The target is large ribosomal subunit protein uL30 from Euryarchaeota.

Target sequence: MYAVIRMRGPVNVRGSIEDTLKMLRLHKINHCVILGDNPHNTGMIQKVKDYVAYGTIDTDTLSQMLKNRGMLEGGARLTDSYITDNTGFGSIDAFAEAVSEGNATLKDVPKLKPVLRLHPPRKGHAGMKRTTQQGGVLGNHGDDIKVLLNKMR

Starting minibinder sequence: MSYEEILEELRRELERLLREFFREYRRAPLFEREDVAERFIEKYAEIVRRFRKMLPPDDEELLKTLINIAYEILKRMYKHIREEQALAR

This is the structural model for those sequences.
Amino acid sequence: MYAVIRMRGPVNVRGSIEDTLKMLRLHKINHCVILGDNPHNTGMIQKVKDYVAYGTIDTDTLSQMLKNRGMLEGGARLTDSYITDNTGFGSIDAFAEAVSEGNATLKDVPKLKPVLRLHPPRKGHAGMKRTTQQGGVLGNHGDDIKVLLNKMR
Amino acid sequence: MSYEEILEELRRELERLLREFFREYRRAPLFEREDVAERFIEKYAEIVRRFRKMLPPDDEELLKTLINIAYEILKRMYKHIREEQALAR
Repeated sequence: MYAVIRMRGPVNVRGSIEDTLKMLRLHKINHCVILGDNPHNTGMIQKVKDYVAYGTIDTDTLSQMLKNRGMLEGGARLTDSYITDNTGFGSIDAFAEAVSEGNATLKDVPKLKPVLRLHPPRKGHAGMKRTTQQGGVLGNHGDDIKVLLNKMR
Repeated sequence: MSYEEILEELRRELERLLREFFREYRRAPLFEREDVAERFIEKYAEIVRRFRKMLPPDDEELLKTLINIAYEILKRMYKHIREEQALAR
């Protein structure tokens, strides 16, 4: 399960790359999406790898992201009671576990926004135009993406 | 109708939905399968919400039973989706 965060804005972005970012629903900097691990999603991530930070997340990380930044249509925050009242899950934690196991998606929660608007990273980014291999923020963080996500909670 | 009978009716209704989902998802053309799955998950959610309202809002034991019934069906829907996606590759 991937988290993908848009790091670079639309200025001087190729049309084909911007089209792929739009297909991922990554319209703005600091927006984050959760993607299943399949070849279609991996291909799209590779097309935009110079514009995003991405990596593999676990259940606990997803649960914290939903608790911190889960938003409903209309601007209300996602809560455990909303989950209990409107789905067959007992909590945000139970829902996040189900998503991590491939037994749910964010679409299974009525009116839940599919994009998480993250806080700008506290203490800033390393180089926004450099990859992680170059000491920057772009590209694959692997399991370390949770460190960046924690700065952006 | 007792709360146990309400929960058993929930189980029967969701099992009917699941059988219908198995037939329609496999028969659907590949480009329609996402729409079929979304439609059935919406039906699933509507059924669960309706039956949730028939139970006392503060009875944790009944809520846990409803959650267990509902989630077992949802797991089987997603398992079927994954299996059919693997076969389509």

All structures and binding outcomes here are computed predictions, not measurements.

## Variant 1: K75Y

With K75Y, the binder is expected to bind much less tightly. K75, on binder helix 3, rests against target N103, whereas the tyrosine variant has no reliable placement on the target. A rigid ring may fit this polar site poorly. The starting sequence remains the working design.

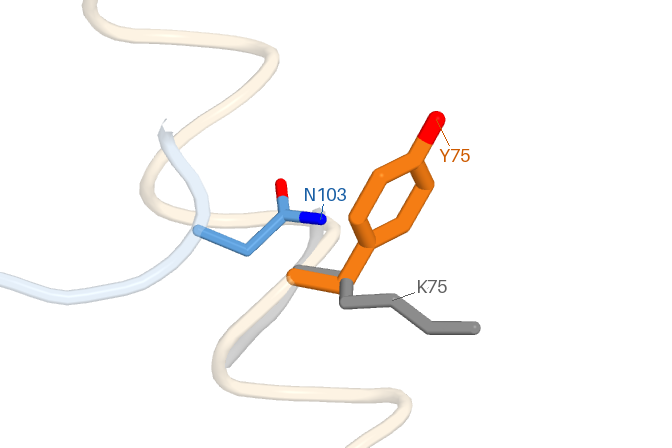
K75Y overlaid on the earlier pose near target N103, with the old side chain gray, the new one orange and target residues blue. These views use one predicted model apiece and draw its polar contacts as dashes; the description keeps to bonds found in a majority of the models.

## Variant 2: V48Q

Modelled binding drops sharply after V48Q. V48, on binder helix 2, only grazes target T87 and G88, yet glutamine leaves the binding mode uncertain. A longer, polar side chain may be hard to accommodate beside this loop, and valine stays.

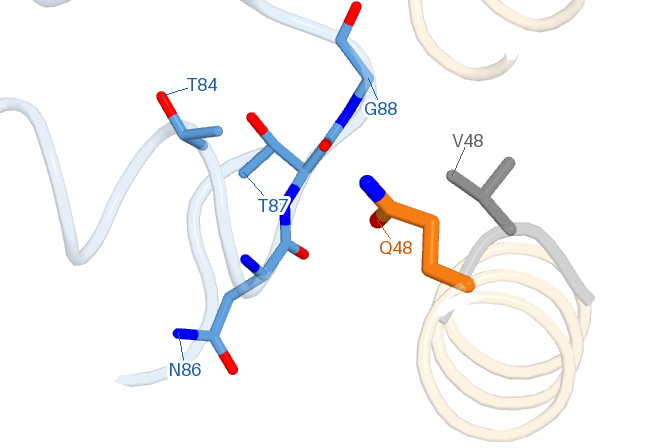
V48Q overlaid on the earlier pose, with target T84, N86, T87 and G88.

## Variant 3: R82T

In short, the prediction for R82T is much worse. R82, on binder helix 3, hydrogen bonds to target N103 and the backbone of G102. Threonine is probably too short to reach them, and the variant does not dock convincingly. Arginine is retained.

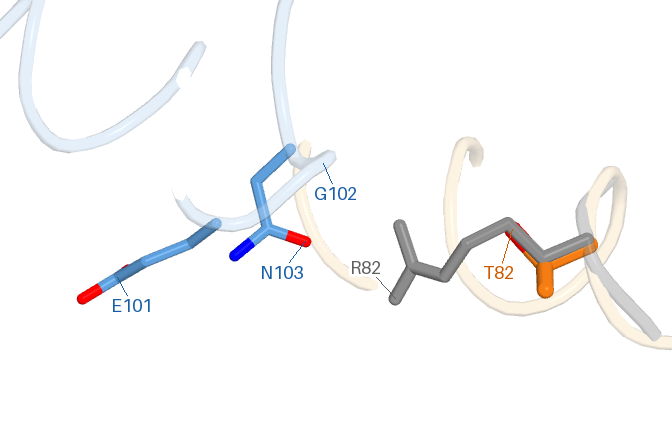
R82T overlaid on the earlier pose, with target E101, G102 and N103.

## Variant 4: K75S

The computed binding outlook for K75S is negative, though less so than for tyrosine. No dependable complex emerges. Serine is polar but likely lacks the length that lets lysine lie against target N103, and K75 stays.

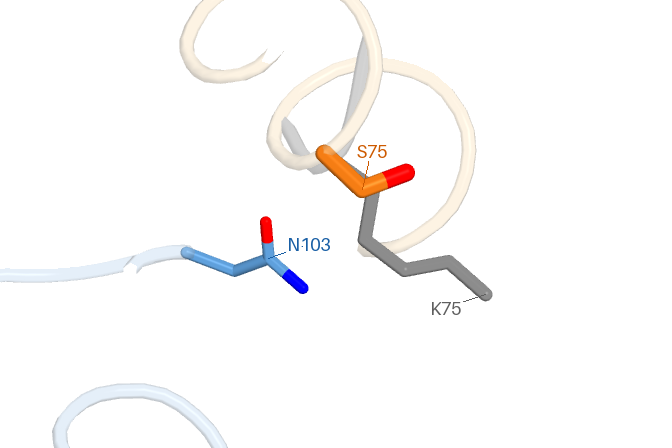
K75S beside target N103.

## Variant 5: R89K

Predicted binding with R89K roughly holds. The binder's terminal R89 brushes target P39, and lysine makes no lasting contact. Keeping the charge while losing so marginal a contact appears to cost little. The substitution is not adopted.

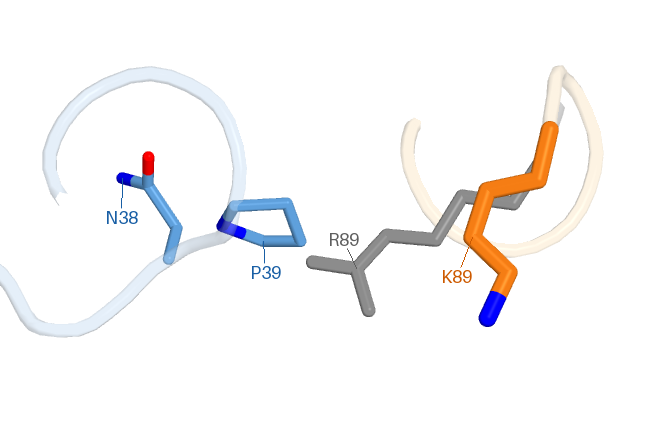
R89K with target N38 and P39.

## Variant 6: I67E

The modelled outcome of I67E is a large improvement. I67, on binder helix 3, packs against target G88 and F89, while glutamate only skims these and G90. Elsewhere, binder V48 now packs against target G88 and binder R49 against target D85. Binder R52 gains a hydrogen bond to the backbone of target T84, which loses its contact with binder L63.

The benefit may come from helix 2 seating better, since glutamate itself touches so little. This variant becomes the working design.

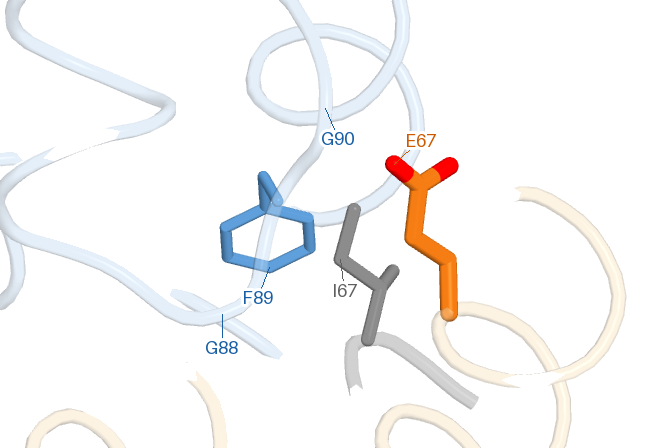
I67E with target G88, F89 and G90.

## Variant 7: R49M

With R49M, binding is expected to be much weaker than in the working design. R49, on binder helix 2, lies against target D85 and N86 and hydrogen bonds to their backbone. Methionine's side chain cannot donate such bonds, which may explain why the variant finds no clear pose. R49 stays.

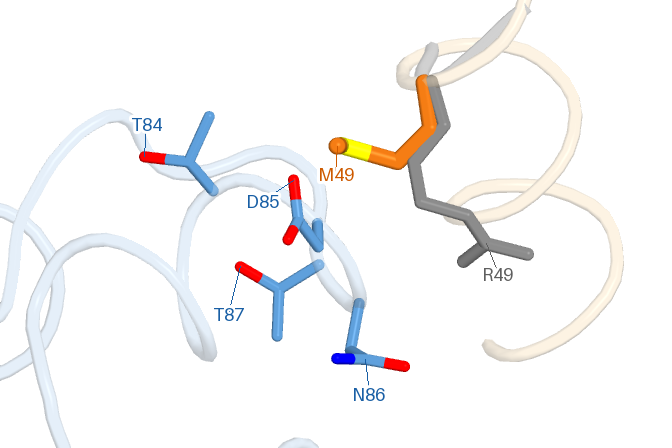
R49M overlaid on the earlier pose, with target T84, D85, N86 and T87.

## Variant 8: R82H

Computed binding falls steeply after R82H, and the binder's placement becomes uncertain. Histidine can form hydrogen bonds but, like threonine, probably cannot match arginine's reach to target G102 and N103. The working design is unchanged.

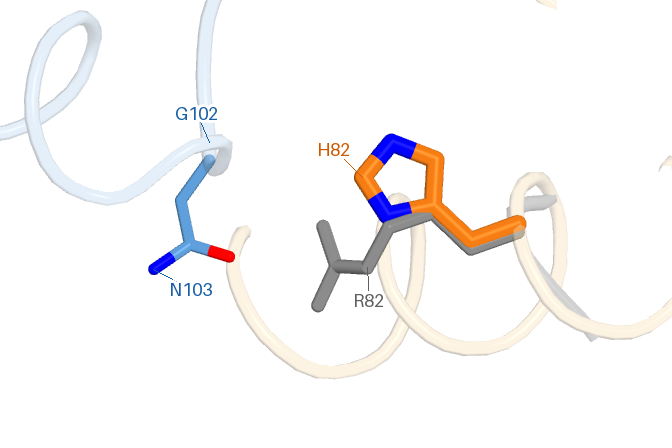
R82H overlaid on the earlier pose, with target G102 and N103.

## Variant 9: Y71R

In a word, the prediction for Y71R is worse. Y71, on binder helix 3, packs against target F89, A98 and N103 and hydrogen bonds to E101 and N103. Arginine trades these contacts for a salt bridge to target E97, which apparently does not compensate. Tyrosine is kept.

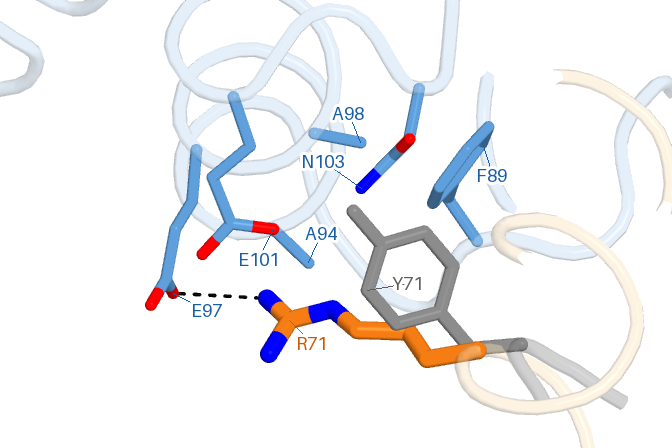
Y71R with target F89, A94, E97, A98, E101 and N103.

## Variant 10: V48S

The modelled outlook for V48S is strongly negative. Valine sits against target G88 in the working design, and serine scarcely reaches it. Binder E67 gains packing with target G90, but binder R49 loses its packing with target N86, and binder R52 its bond to the target T84 backbone. Since glutamine also fares badly, a compact nonpolar side chain seems to help seat helix 2. V48 stays.

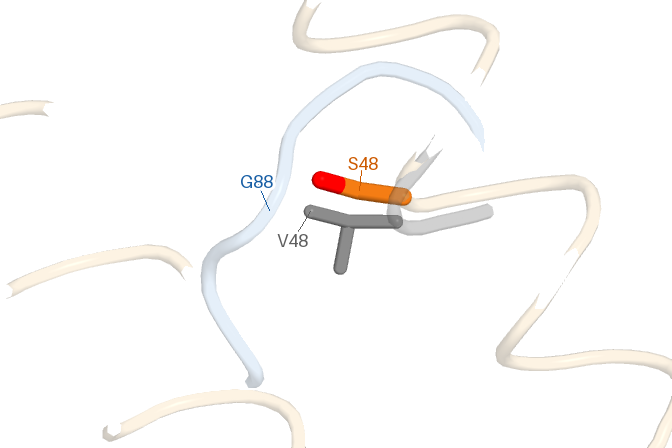
V48S beside target G88.

## Variant 11: I41E

Predicted binding with I41E worsens greatly. I41, on binder helix 2, contacts target D108, and the glutamate variant has no well-defined bound arrangement. Repulsion between the two carboxylates is a plausible cause. The substitution is dropped.

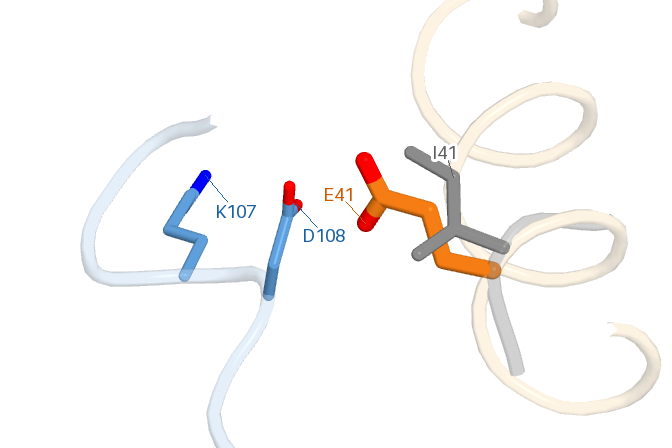
I41E overlaid on the earlier pose, with target K107 and D108.

## Variant 12: R49Y

The computed outcome of R49Y is a large loss, without a trustworthy pose. Tyrosine, like methionine, presumably cannot reproduce arginine's hydrogen bonds to the backbone of target D85 and N86. R49 is retained.

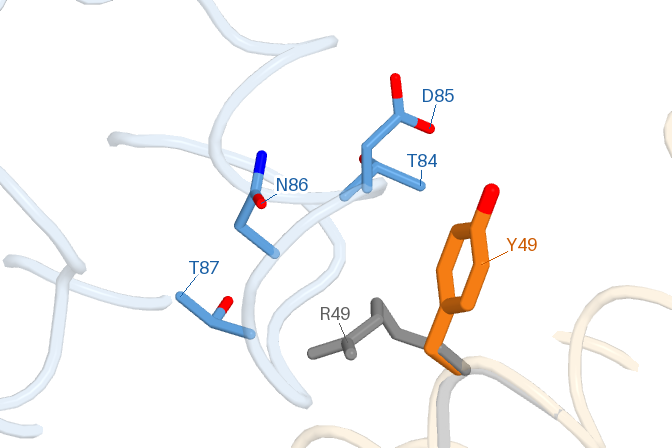
R49Y overlaid on the earlier pose, with target T84, D85, N86 and T87.

## Variant 13: Y71K

With Y71K, the binder is expected to bind far less tightly. Lysine gives up tyrosine's packing and hydrogen bonds for a glancing contact with target E97, and binder R82 loses its bond to target N103. A flexible, charged chain seems a poor replacement for a ring against target F89 and A98. Y71 stays.

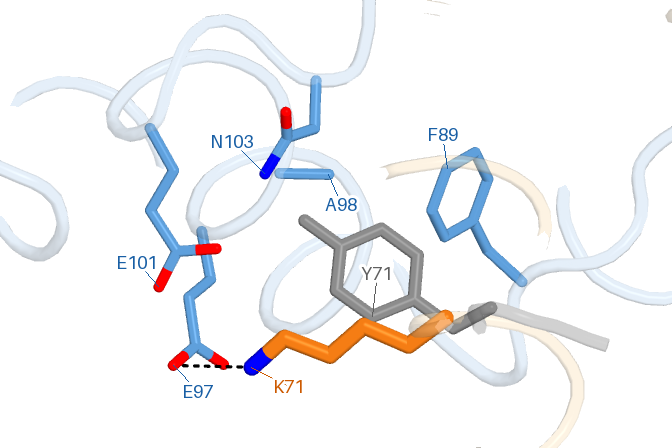
Y71K with target F89, E97, A98, E101 and N103.

## Variant 14: F22E

Modelled binding moves upward after F22E. Neither residue at this position on binder helix 1 makes sustained contact with the target. Binder R82 gains packing against target G102, but the contacts do not explain how the effect arises. F22E joins I67E in the working design.

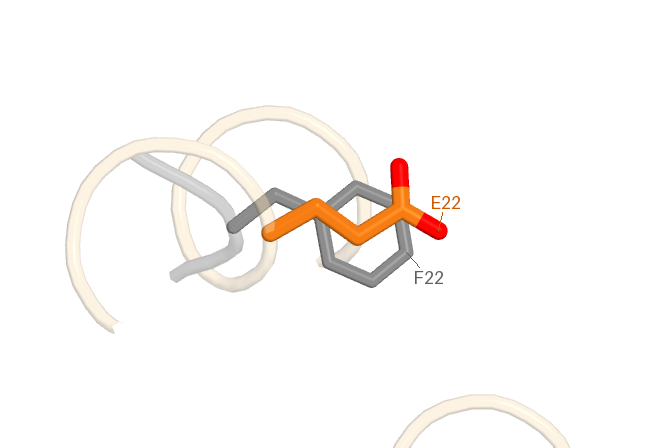
F22E, with no target residue close enough to be drawn.

## Variant 15: Y71E

Put briefly, Y71E is predicted to be much worse, and the variant cannot be placed reliably. Glutamate has no ring to lay against target F89 and may be repelled by target E97 and E101. Losses with both charges suggest that tyrosine's packing and hydrogen bonding are what matter, and it is kept.

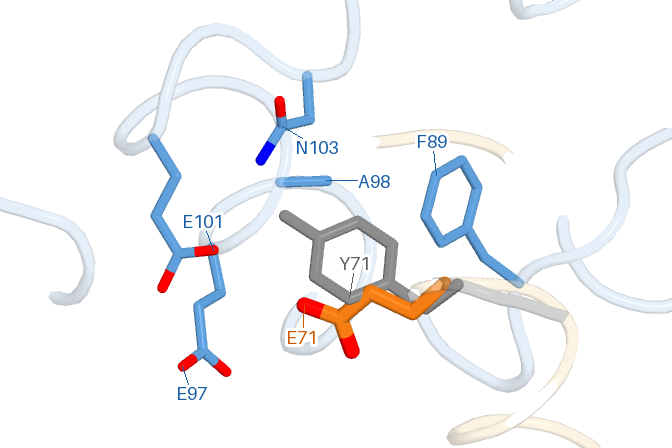
Y71E overlaid on the earlier pose, with target F89, E97, A98, E101 and N103.

## Variant 16: K75L

The computed outlook for K75L is strongly negative, with no credible docking. Leucine's hydrocarbon alone apparently cannot replace lysine against target N103. Together with the tyrosine and serine results, this suggests a need for a long, flexible chain with a polar tip. K75 remains.

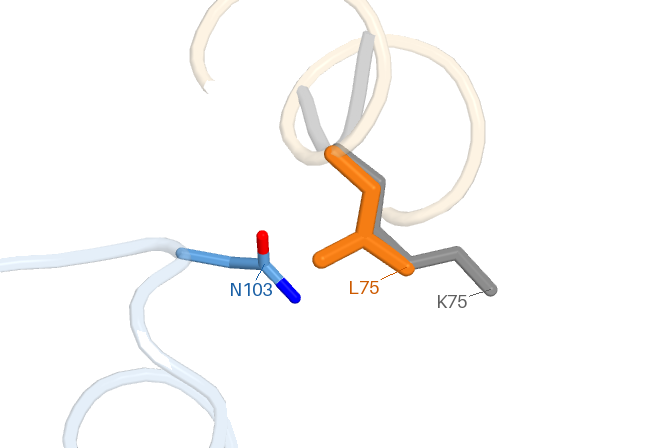
K75L overlaid on the earlier pose beside target N103.

## Variant 17: I41R

Predicted binding with I41R improves. Where isoleucine packs only against target D108, arginine lies along both K107 and D108 and forms a salt bridge with D108. The opposite result with glutamate supports charge complementarity as the reason.

Binder E67 and L74 also gain packing with target F89 and D108, respectively, and binder Y78 gains a hydrogen bond to target T105. The salt bridge from binder E38 to target K107 is lost, as is the packing of binder A45 and V48 against target T87 and G88. I41R is carried forward.

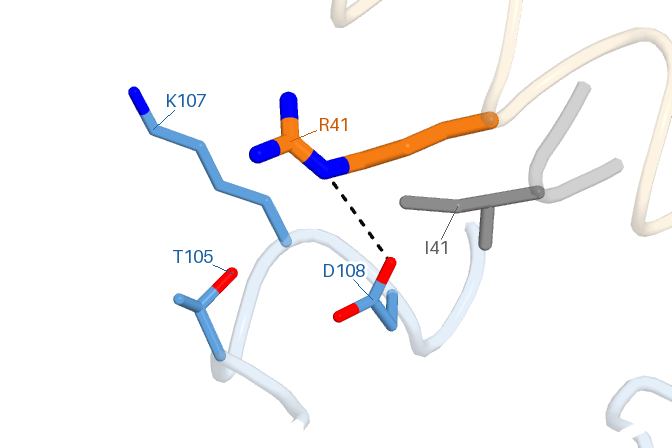
I41R with target T105, K107 and D108.

## Final design

The best design is I67E+F22E+I41R. It is predicted to bind far better than the start, and its interface is modelled with confidence.

Final sequence: MSYEEILEELRRELERLLREFEREYRRAPLFEREDVAERFREKYAEIVRRFRKMLPPDDEELLKTLENIAYEILKRMYKHIREEQALAR

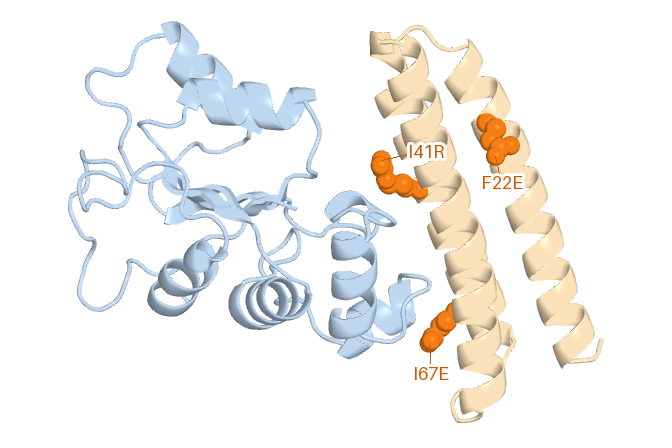
The final complex, with the target pale blue, the binder pale orange and the side chains changed by I67E+F22E+I41R as orange spheres.

## What the predictions favor

Binder helix 3 carries much of the interface. The predictions favor tyrosine at 71, packing against target F89 and A98 while hydrogen bonding to E101 and N103. They also favor long, basic side chains near target G102 and N103, namely lysine at binder position 75 and arginine at 82. Binder L74 contacts target F89 and D108, and binder Y78 spans target N103 to T105 and D108, though neither is varied. At binder position 67, glutamate is strongly preferred to isoleucine.

On helix 2, the predictions favor arginine at 41, opposite target D108, while the untested binder residues E34 and R52 engage target K107 and the T84 and T87 backbone, respectively. Binder V48 and R49 outperform their replacements, although neither is a main contact in the final complex. Away from the interface, glutamate is favored at 22 for unclear reasons.

The binder changes to avoid, according to these predictions, are an acid at 41, polar residues at 48, charged residues at 71, small or hydrophobic residues at 75, and side chains lacking arginine's reach and hydrogen bonding at 49 and 82.